Mutating a minibinder against a Lactobacillaceae tail assembly chaperone

Our target was a tail assembly chaperone from Lactobacillaceae, or possibly one domain of it: MKITLNQKEYKLNFGVGFVIALDKQYNTELLDIEFGTGVNTMYMRLQSDNPSALYEVLKATLVGQYDLTETDFDAWVDSLESDEAYTSFFKELLTNLETRRQTGRLIANYKKVLNDLEKNQAKKPTNK

The starting minibinder was: QLSYDDLMEILASRYTRRQVRRQKARAGEEIIELRARGASSLSPKEEIRLGGLFIIYAVFQRLLEKGVFSDDDDDD

Computed backbone of the complex, before any changes:
């Protein structure tokens, strides 16, 4: 997956550097054990077409290649050919997160949890 | 920062099967509650928490499916 910034093409990197960059900002704890939540949090936000999530994900995929400023991001969005190109970029990012070795298992587990919870809600008696 | 498998190993060594069941249920209830509010109404901290709860739930579910606990006599 590639992006053009200032007339130069960059390959988006979904490797460990991407995960670390997100997890520095997006983390939580369980029983006093800290762990990163970056991929799951961004996956959820990208599904709502959230532009700040798009910026943070792109910034993280470019670590060590290009320092993506808000100004450069806004210019890139304005350079897109159509609203469909913009929406398709979100879908392509989601597909990369689902299929990459570094992130795909996290997303598969996320989907498995949703499915399990939907089954459990269907079984519960409701007085609500 | 710990990996998913590192979290499973630590949790299996520290907690009983009953504690894991309880924590999974609490995580599941919190996911349902936060999702019912809608993504646009969550604060940034709540969005981070919700993302983490999916990991927490998945780890606990896997522990219950495949984990070996010191107190497995509580399973009857």
């Amino acid at each position: 997956m590639k992006i053009t910034l200032n007339q130069k093409e960059y390959k988006l990197n979904f490797g460990v550097g991407f995960v670390i960059a997100l997890d520095k900002q997006y983390n939580t704890e369980l029983l006093d054990i800290e762990f990163g939540t970056g991929v799951n949090t961004m996956y959820m936000r990208l599904q709502s077409d959230n532009p700040s999530a798009l910026y943070e994900v792109l910034k993280a995929t470019l670590v060590g290649q290009y320092d993506l400023t808000e100004t450069d991001f806004d210019a890139w969005v304005d350079s897109l050919e159509s609203d469909e190109a913009y929406t398709s970029f979100f879908k392509e990012l989601l597909t990369n997160l689902e299929t990459r070795r570094q992130t795909g298992r996290l997303i598969a587990n996320y989907k498995k949890v949703l499915n399990d919870l939907e089954k459990n809600q269907a079984k519960k008696p409701t007085n609500k | 920062q710990l990996s998913y498998d590192d979290l499973m190993e630590i949790l299996a060594s520290r907690y009983t099967r009953r504690q894991v069941r309880r924590q999974k249920a609490r995580a599941g209830e919190e996911i349902i509650e936060l999702r019912a509010r809608g993504a646009s109404s969550l604060s940034p901290k709540e969005e981070i928490r919700l993302g983490g709860l999916f990991i927490i739930y998945a780890v606990f579910q896997r522990l219950l499916e495949k984990g070996v606990f010191s107190d497995d006599d509580d399973d009857d």

Every structure and every effect on binding described here was predicted by computer, and none was measured.

1. With leucine in place of Ile56, in its third helix, the binder was predicted to outperform the starting design by a wide margin. Isoleucine had rested against target Leu30 and Phe35, whereas leucine lay against Leu30 and Leu31. Elsewhere, binder Leu11 and Arg14 reached target Ile33, and binder Arg49 met target Leu30 as binder Phe60 left it. Moving the side chain's branch point outward probably let the binder settle better onto this greasy patch. This design became the incumbent, the best so far and the base for further mutations.

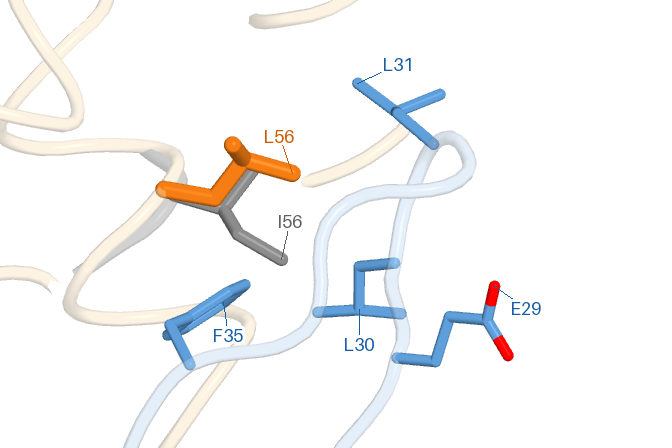
Leucine in place of Ile56 beside target Glu29, Leu30, Leu31 and Phe35, with the old side chain gray, the new one orange and the target's residues blue. The close-ups each come from a single predicted structure, whose polar contacts are dashed; the discussion ignores those that don't recur across predictions.

2. The design with glycine in place of Gln1 was scored against the incumbent, and its predicted binding was judged about equivalent. The glutamine, at the tip of the binder's opening loop, had touched target Asp23, while glycine found no lasting partner. That contact seemed to be worth little, and the incumbent stayed.

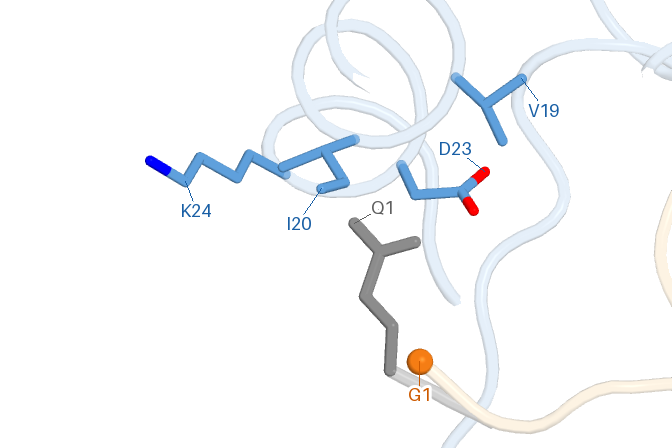
Glycine in place of Gln1, with target Val19, Ile20, Asp23 and Lys24.

3. The design with serine in place of Gln1 and isoleucine in place of Phe54, set against the incumbent, was a far weaker binder in the prediction. From the third helix, Phe54 had nestled among target Met44, Tyr110, Val113 and Leu114. The mutant could not be placed reliably on the target, so there were no new contacts to read. Losing the ring was a plausible cause, but the two mutations could not be separated, and neither was kept.

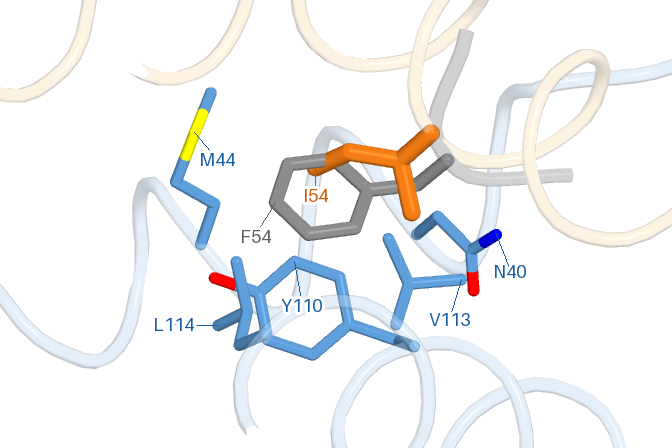
Isoleucine in place of Phe54, with target Asn40, Met44, Tyr110, Val113 and Leu114.

4. Against the target, leucine in place of binder Lys24 and phenylalanine in place of Leu56 made for a much worse predicted binder. The lysine, in the second helix, had only grazed target Asp116, while Leu56 had fitted against target Leu30 and Leu31. No trustworthy model of the complex emerged. A rigid ring may have been too bulky for that patch, though losing the lysine's charge could also have mattered. Both mutations were dropped.

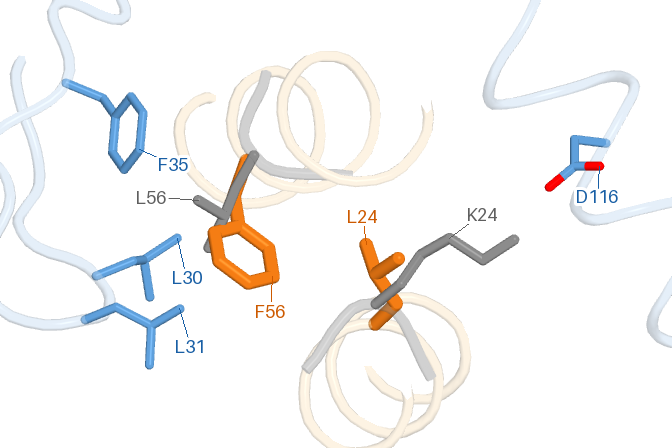
Phenylalanine in place of Leu56 and leucine in place of Lys24, with target Leu30, Leu31, Phe35 and Asp116.

5. Valine in place of Ile32, together with arginine in place of Phe54, appeared highly detrimental to modelled binding. Ile32, in the second helix, had leaned on target Gln121, and where the mutant would sit was uncertain. Burying a charge is costly, so arginine in the largely nonpolar pocket around binder position 54 was the likelier culprit, although it was not tested alone. The incumbent stood.

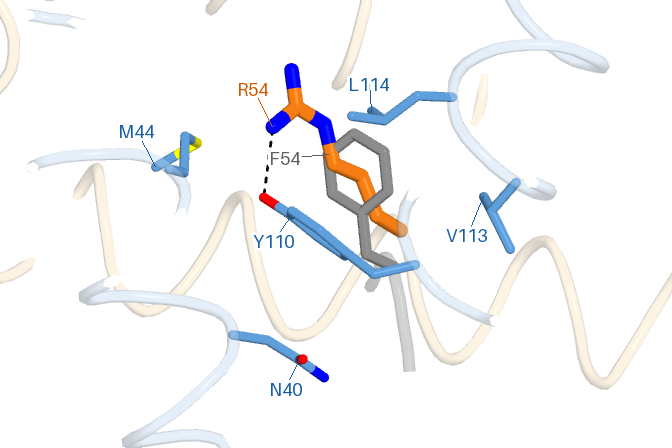
Arginine in place of Phe54, with target Asn40, Met44, Tyr110, Val113 and Leu114.

6. Scoring of threonine in place of Ala58 put its predicted binding far below the incumbent's. Either side chain touched target Asn109 from the third helix, but the first helix's contacts changed. Binder Tyr4 lost Asn109, binder Asp5 lost its salt bridge to target Arg105, and binder Leu11 slid from target Ile33 to Leu31. The larger, branched threonine may have wedged apart a closely fitted spot, and alanine was retained.

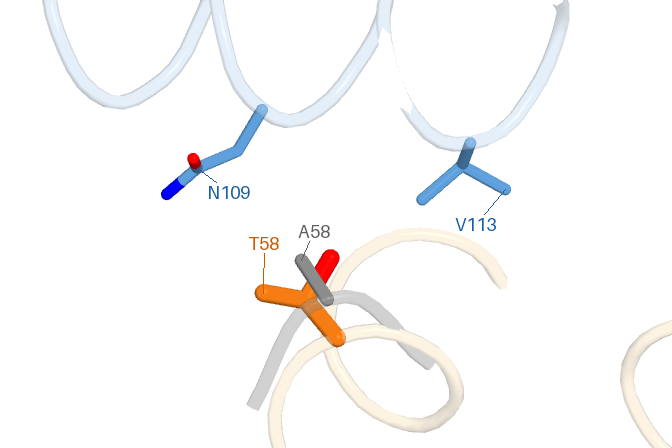
Threonine in place of Ala58, with target Asn109 and Val113.

7. With arginine in place of Leu53, the binder was predicted to underperform the incumbent badly. This third-helix leucine had lain against target Leu30, as binder Leu56 did. The mutant had no dependable placement, but a long, charged side chain was presumably a poor partner for that hydrophobic surface. Leucine stayed.

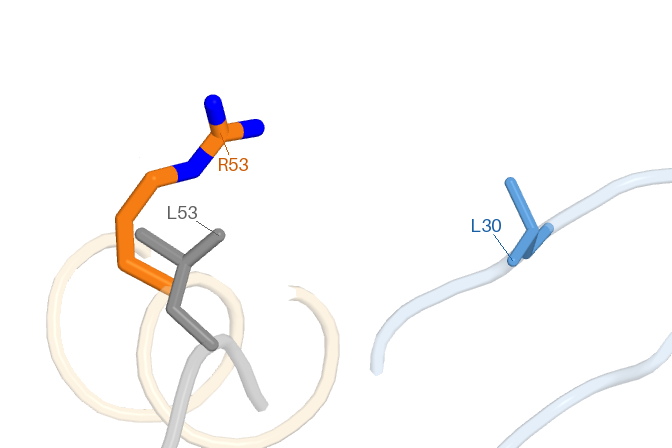
Arginine in place of Leu53, with target Leu30.

8. The design with phenylalanine in place of Ala39 and proline in place of Ile48 was scored against the incumbent, and its computed binding was judged better. In the loop before the third helix, alanine had merely brushed target Ser48, whereas phenylalanine lay against target Met44. Early in that helix, proline kept isoleucine's contacts with target Tyr26 and Asn27 and exchanged packing against target Thr37 for a backbone hydrogen bond to it. Aromatic rings pair well with methionine, and proline often suits a helix's first turn, so either could have helped. Both were carried forward in the new incumbent.

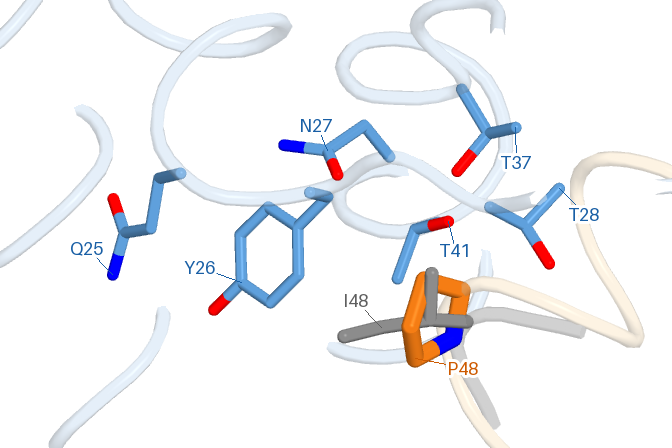
Proline in place of Ile48, with target Tyr26, Asn27, Thr37 and their neighbours.

9. The design with lysine in place of Ile32, set against the incumbent, was predicted to be a roughly equivalent binder. Isoleucine had touched target Gln121, and lysine lay on target Leu117 instead. Its long carbon stem probably traded one modest contact for another. The mutation was not kept.

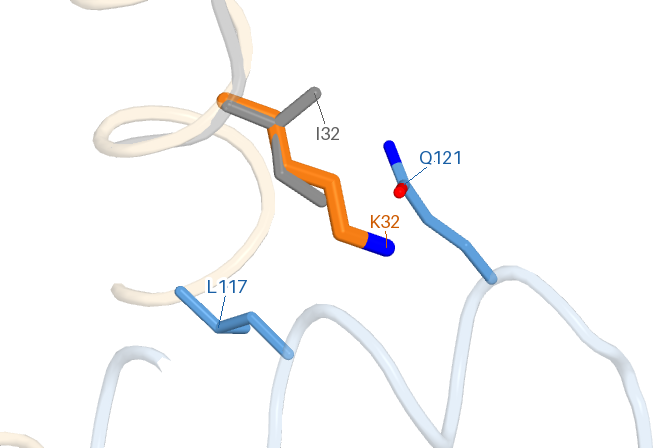
Lysine in place of Ile32, with target Leu117 and Gln121.

10. Against the target, methionine in place of Leu11 made for an essentially unchanged binder in the prediction. From the first helix, methionine preserved leucine's contact with target Ile33 and also reached target Leu31. The cost of ordering a more flexible side chain may have offset the added reach, and leucine remained.

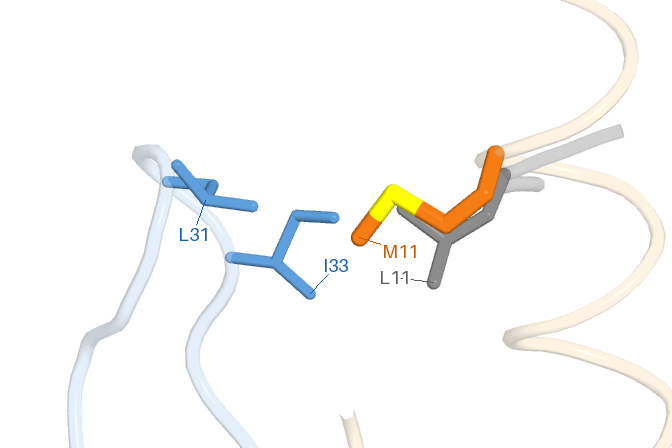
Methionine in place of Leu11, with target Leu31 and Ile33.

11. Glutamate in place of Tyr4, along with tryptophan in place of Phe54, appeared detrimental to predicted binding. In the first helix, tyrosine had lain along target Arg105, while glutamate touched target Leu106 and hydrogen-bonded to Asn109. Tryptophan kept target Tyr110 and Val113, lost Leu114, and reached Met44, which the incumbent's Phe54 no longer contacted. The bigger ring may have fitted less well, or the tyrosine may have been missed. Neither mutation was adopted.

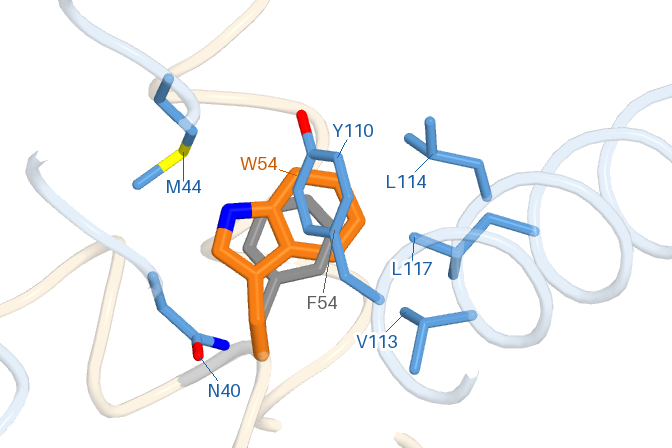
Tryptophan in place of Phe54, with target Met44, Tyr110, Val113, Leu114 and their neighbours.

12. Scoring of isoleucine in place of Phe54, this time alone, put its predicted binding about level with the incumbent's. Isoleucine held on to target Tyr110 and Val113 but gave up Leu114, and binder Tyr15 gained a contact with target Leu31. The ring therefore seemed dispensable here, despite the steep fall in design 3. That design had also carried Ser1 and lacked Phe39 and Pro48, so either the serine or the different background could have explained the gap. The incumbent kept Phe54.

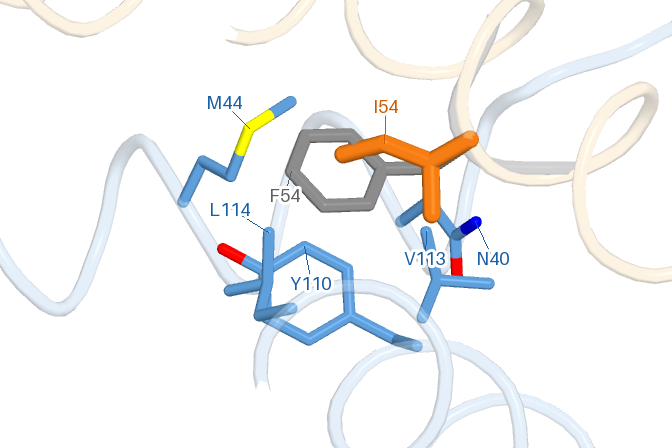
Isoleucine in place of Phe54, with target Asn40, Met44, Tyr110, Val113 and Leu114.

13. With threonine in place of Gln1, the binder was expected to roughly match the incumbent. Threonine touched target Asp23 just as glutamine had. Taken with the earlier glycine, this suggested that the tip of the chain contributed little. Glutamine stayed.

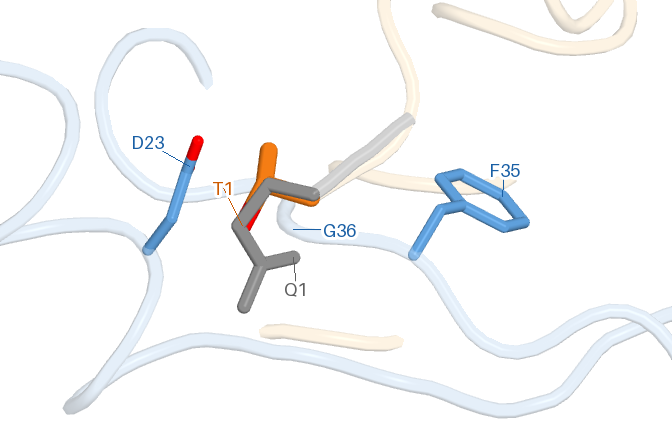
Threonine in place of Gln1, with target Asp23, Phe35 and Gly36.

14. The design with phenylalanine in place of Leu7 and valine in place of Tyr15 was scored against the incumbent, and its modelled binding was judged far worse. Leu7, in the first helix, had pressed against target Phe35, while Tyr15, in the following loop, had only skimmed target Leu31. The prediction settled on no convincing arrangement for the mutant. Crowding by the new ring was one possible reason, and a disturbed loop another. Both mutations were discarded.

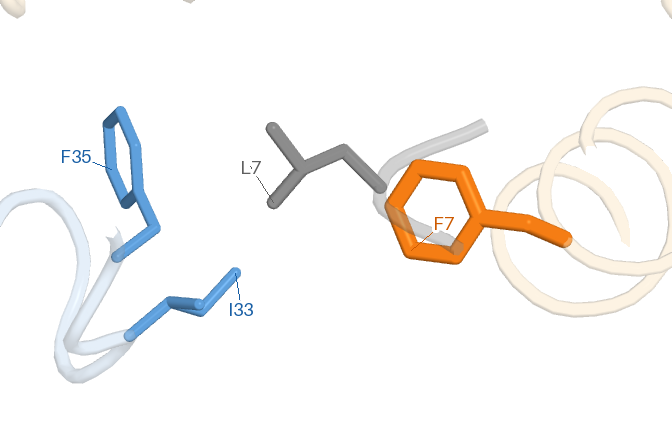
Phenylalanine in place of Leu7, laid onto the earlier design's pose, with target Ile33 and Phe35.

15. The design with tyrosine in place of Gly51 and lysine in place of Arg62, set against the incumbent, was a weaker predicted binder. Both positions lay in the third helix. Tyrosine pressed on target Thr37, Asn40, Thr41 and Met44, which glycine had scarcely reached, and on Tyr110 too. Yet binder Pro48 lost target Tyr26 and its hydrogen bond to Thr37, and binder Ile10 lost target Ile33, as though the ring had propped the surfaces apart. Lysine also sat near the like charge of target Arg105, whereas Arg62 had had no regular partner. Either mutation could have hurt, and neither was kept.

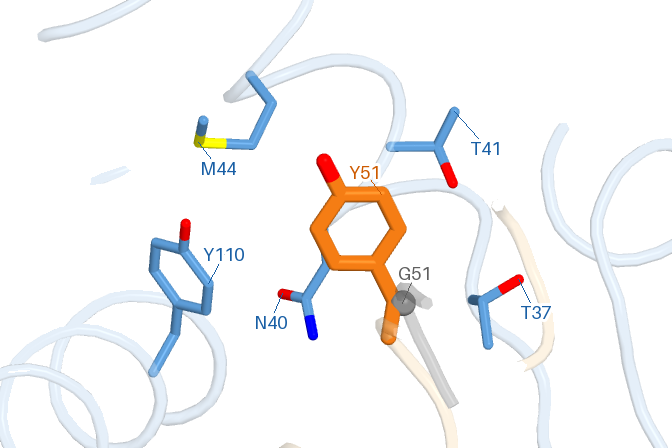
Tyrosine in place of Gly51, with target Thr37, Asn40, Thr41, Met44 and Tyr110.

16. Against the target, glutamine in place of Glu47 and methionine in place of Gln61 made for a better predicted binder. Early in the third helix, glutamine gave up a salt bridge to target Arg45 and made only glancing contacts. Farther along, where Gln61 had grazed target Asp116, methionine lay across target Lys112, Val113 and Asp116. Binder Tyr57 also gained a hydrogen bond to target Asn120. The new packing may have outweighed the lost charge pair, although neither mutation was tested alone. Both were kept.

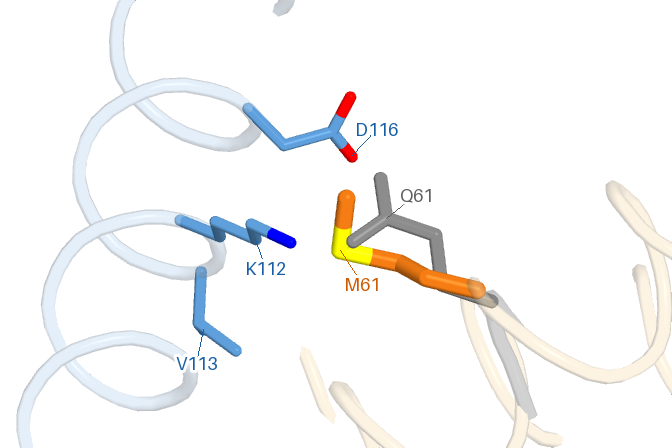
Methionine in place of Gln61, with target Lys112, Val113 and Asp116.

Design 16 was the best overall and was predicted to bind far better than the starting design. It carried Phe39, Gln47, Pro48, Leu56 and Met61, and its sequence was: QLSYDDLMEILASRYTRRQVRRQKARAGEEIIELRARGFSSLSPKEQPRLGGLFILYAVFMRLLEKGVFSDDDDDD

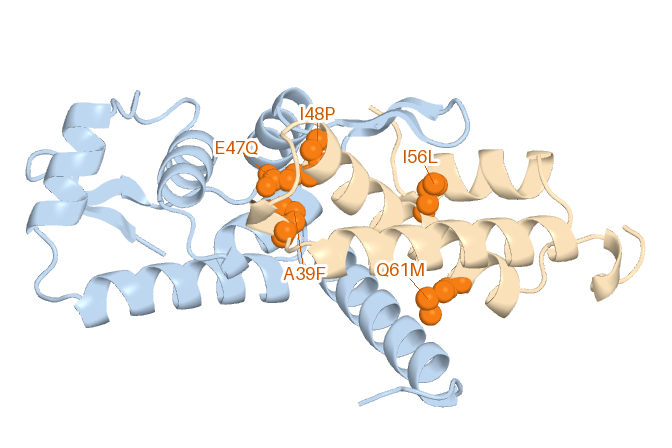
The whole final complex, with the target pale blue, the binder pale orange and the side chains that differ from the start as orange spheres.

So what did this target want from a binder? The predictions favored hydrophobic cover for two surfaces, supplied mainly by the binder's third helix. On the first, formed by target Leu30, Leu31, Ile33 and Phe35, they favored leucines at binder positions 53 and 56, backed by Ile55 and the first helix's Leu7, Ile10 and Leu11. Shape seemed to matter here, since leucine at 56 gave a large predicted gain over isoleucine by itself.

On the second surface, running from target Met44 across Tyr110 to Leu117, they favored a hydrophobic residue at binder position 54, where isoleucine could stand in for phenylalanine in a design carrying Phe39 and Pro48. Binder Tyr57 supplied both packing and hydrogen bonds, to target Asp116 and Asn120, though it was never varied. Around the edges, the binder's Phe39 with Pro48, and its Gln47 with Met61, were favored as pairs.

The predictions also favored small residues where the proteins came close, namely alanine at binder position 58 and, less certainly, glycine at 51. Single mutations at positions 1, 11 and 32 made little difference. The things to avoid were arginine on the hydrophobic face, at 53 and probably 54, and perhaps larger rings at 7, 54 and 56, although those were only tried alongside other mutations.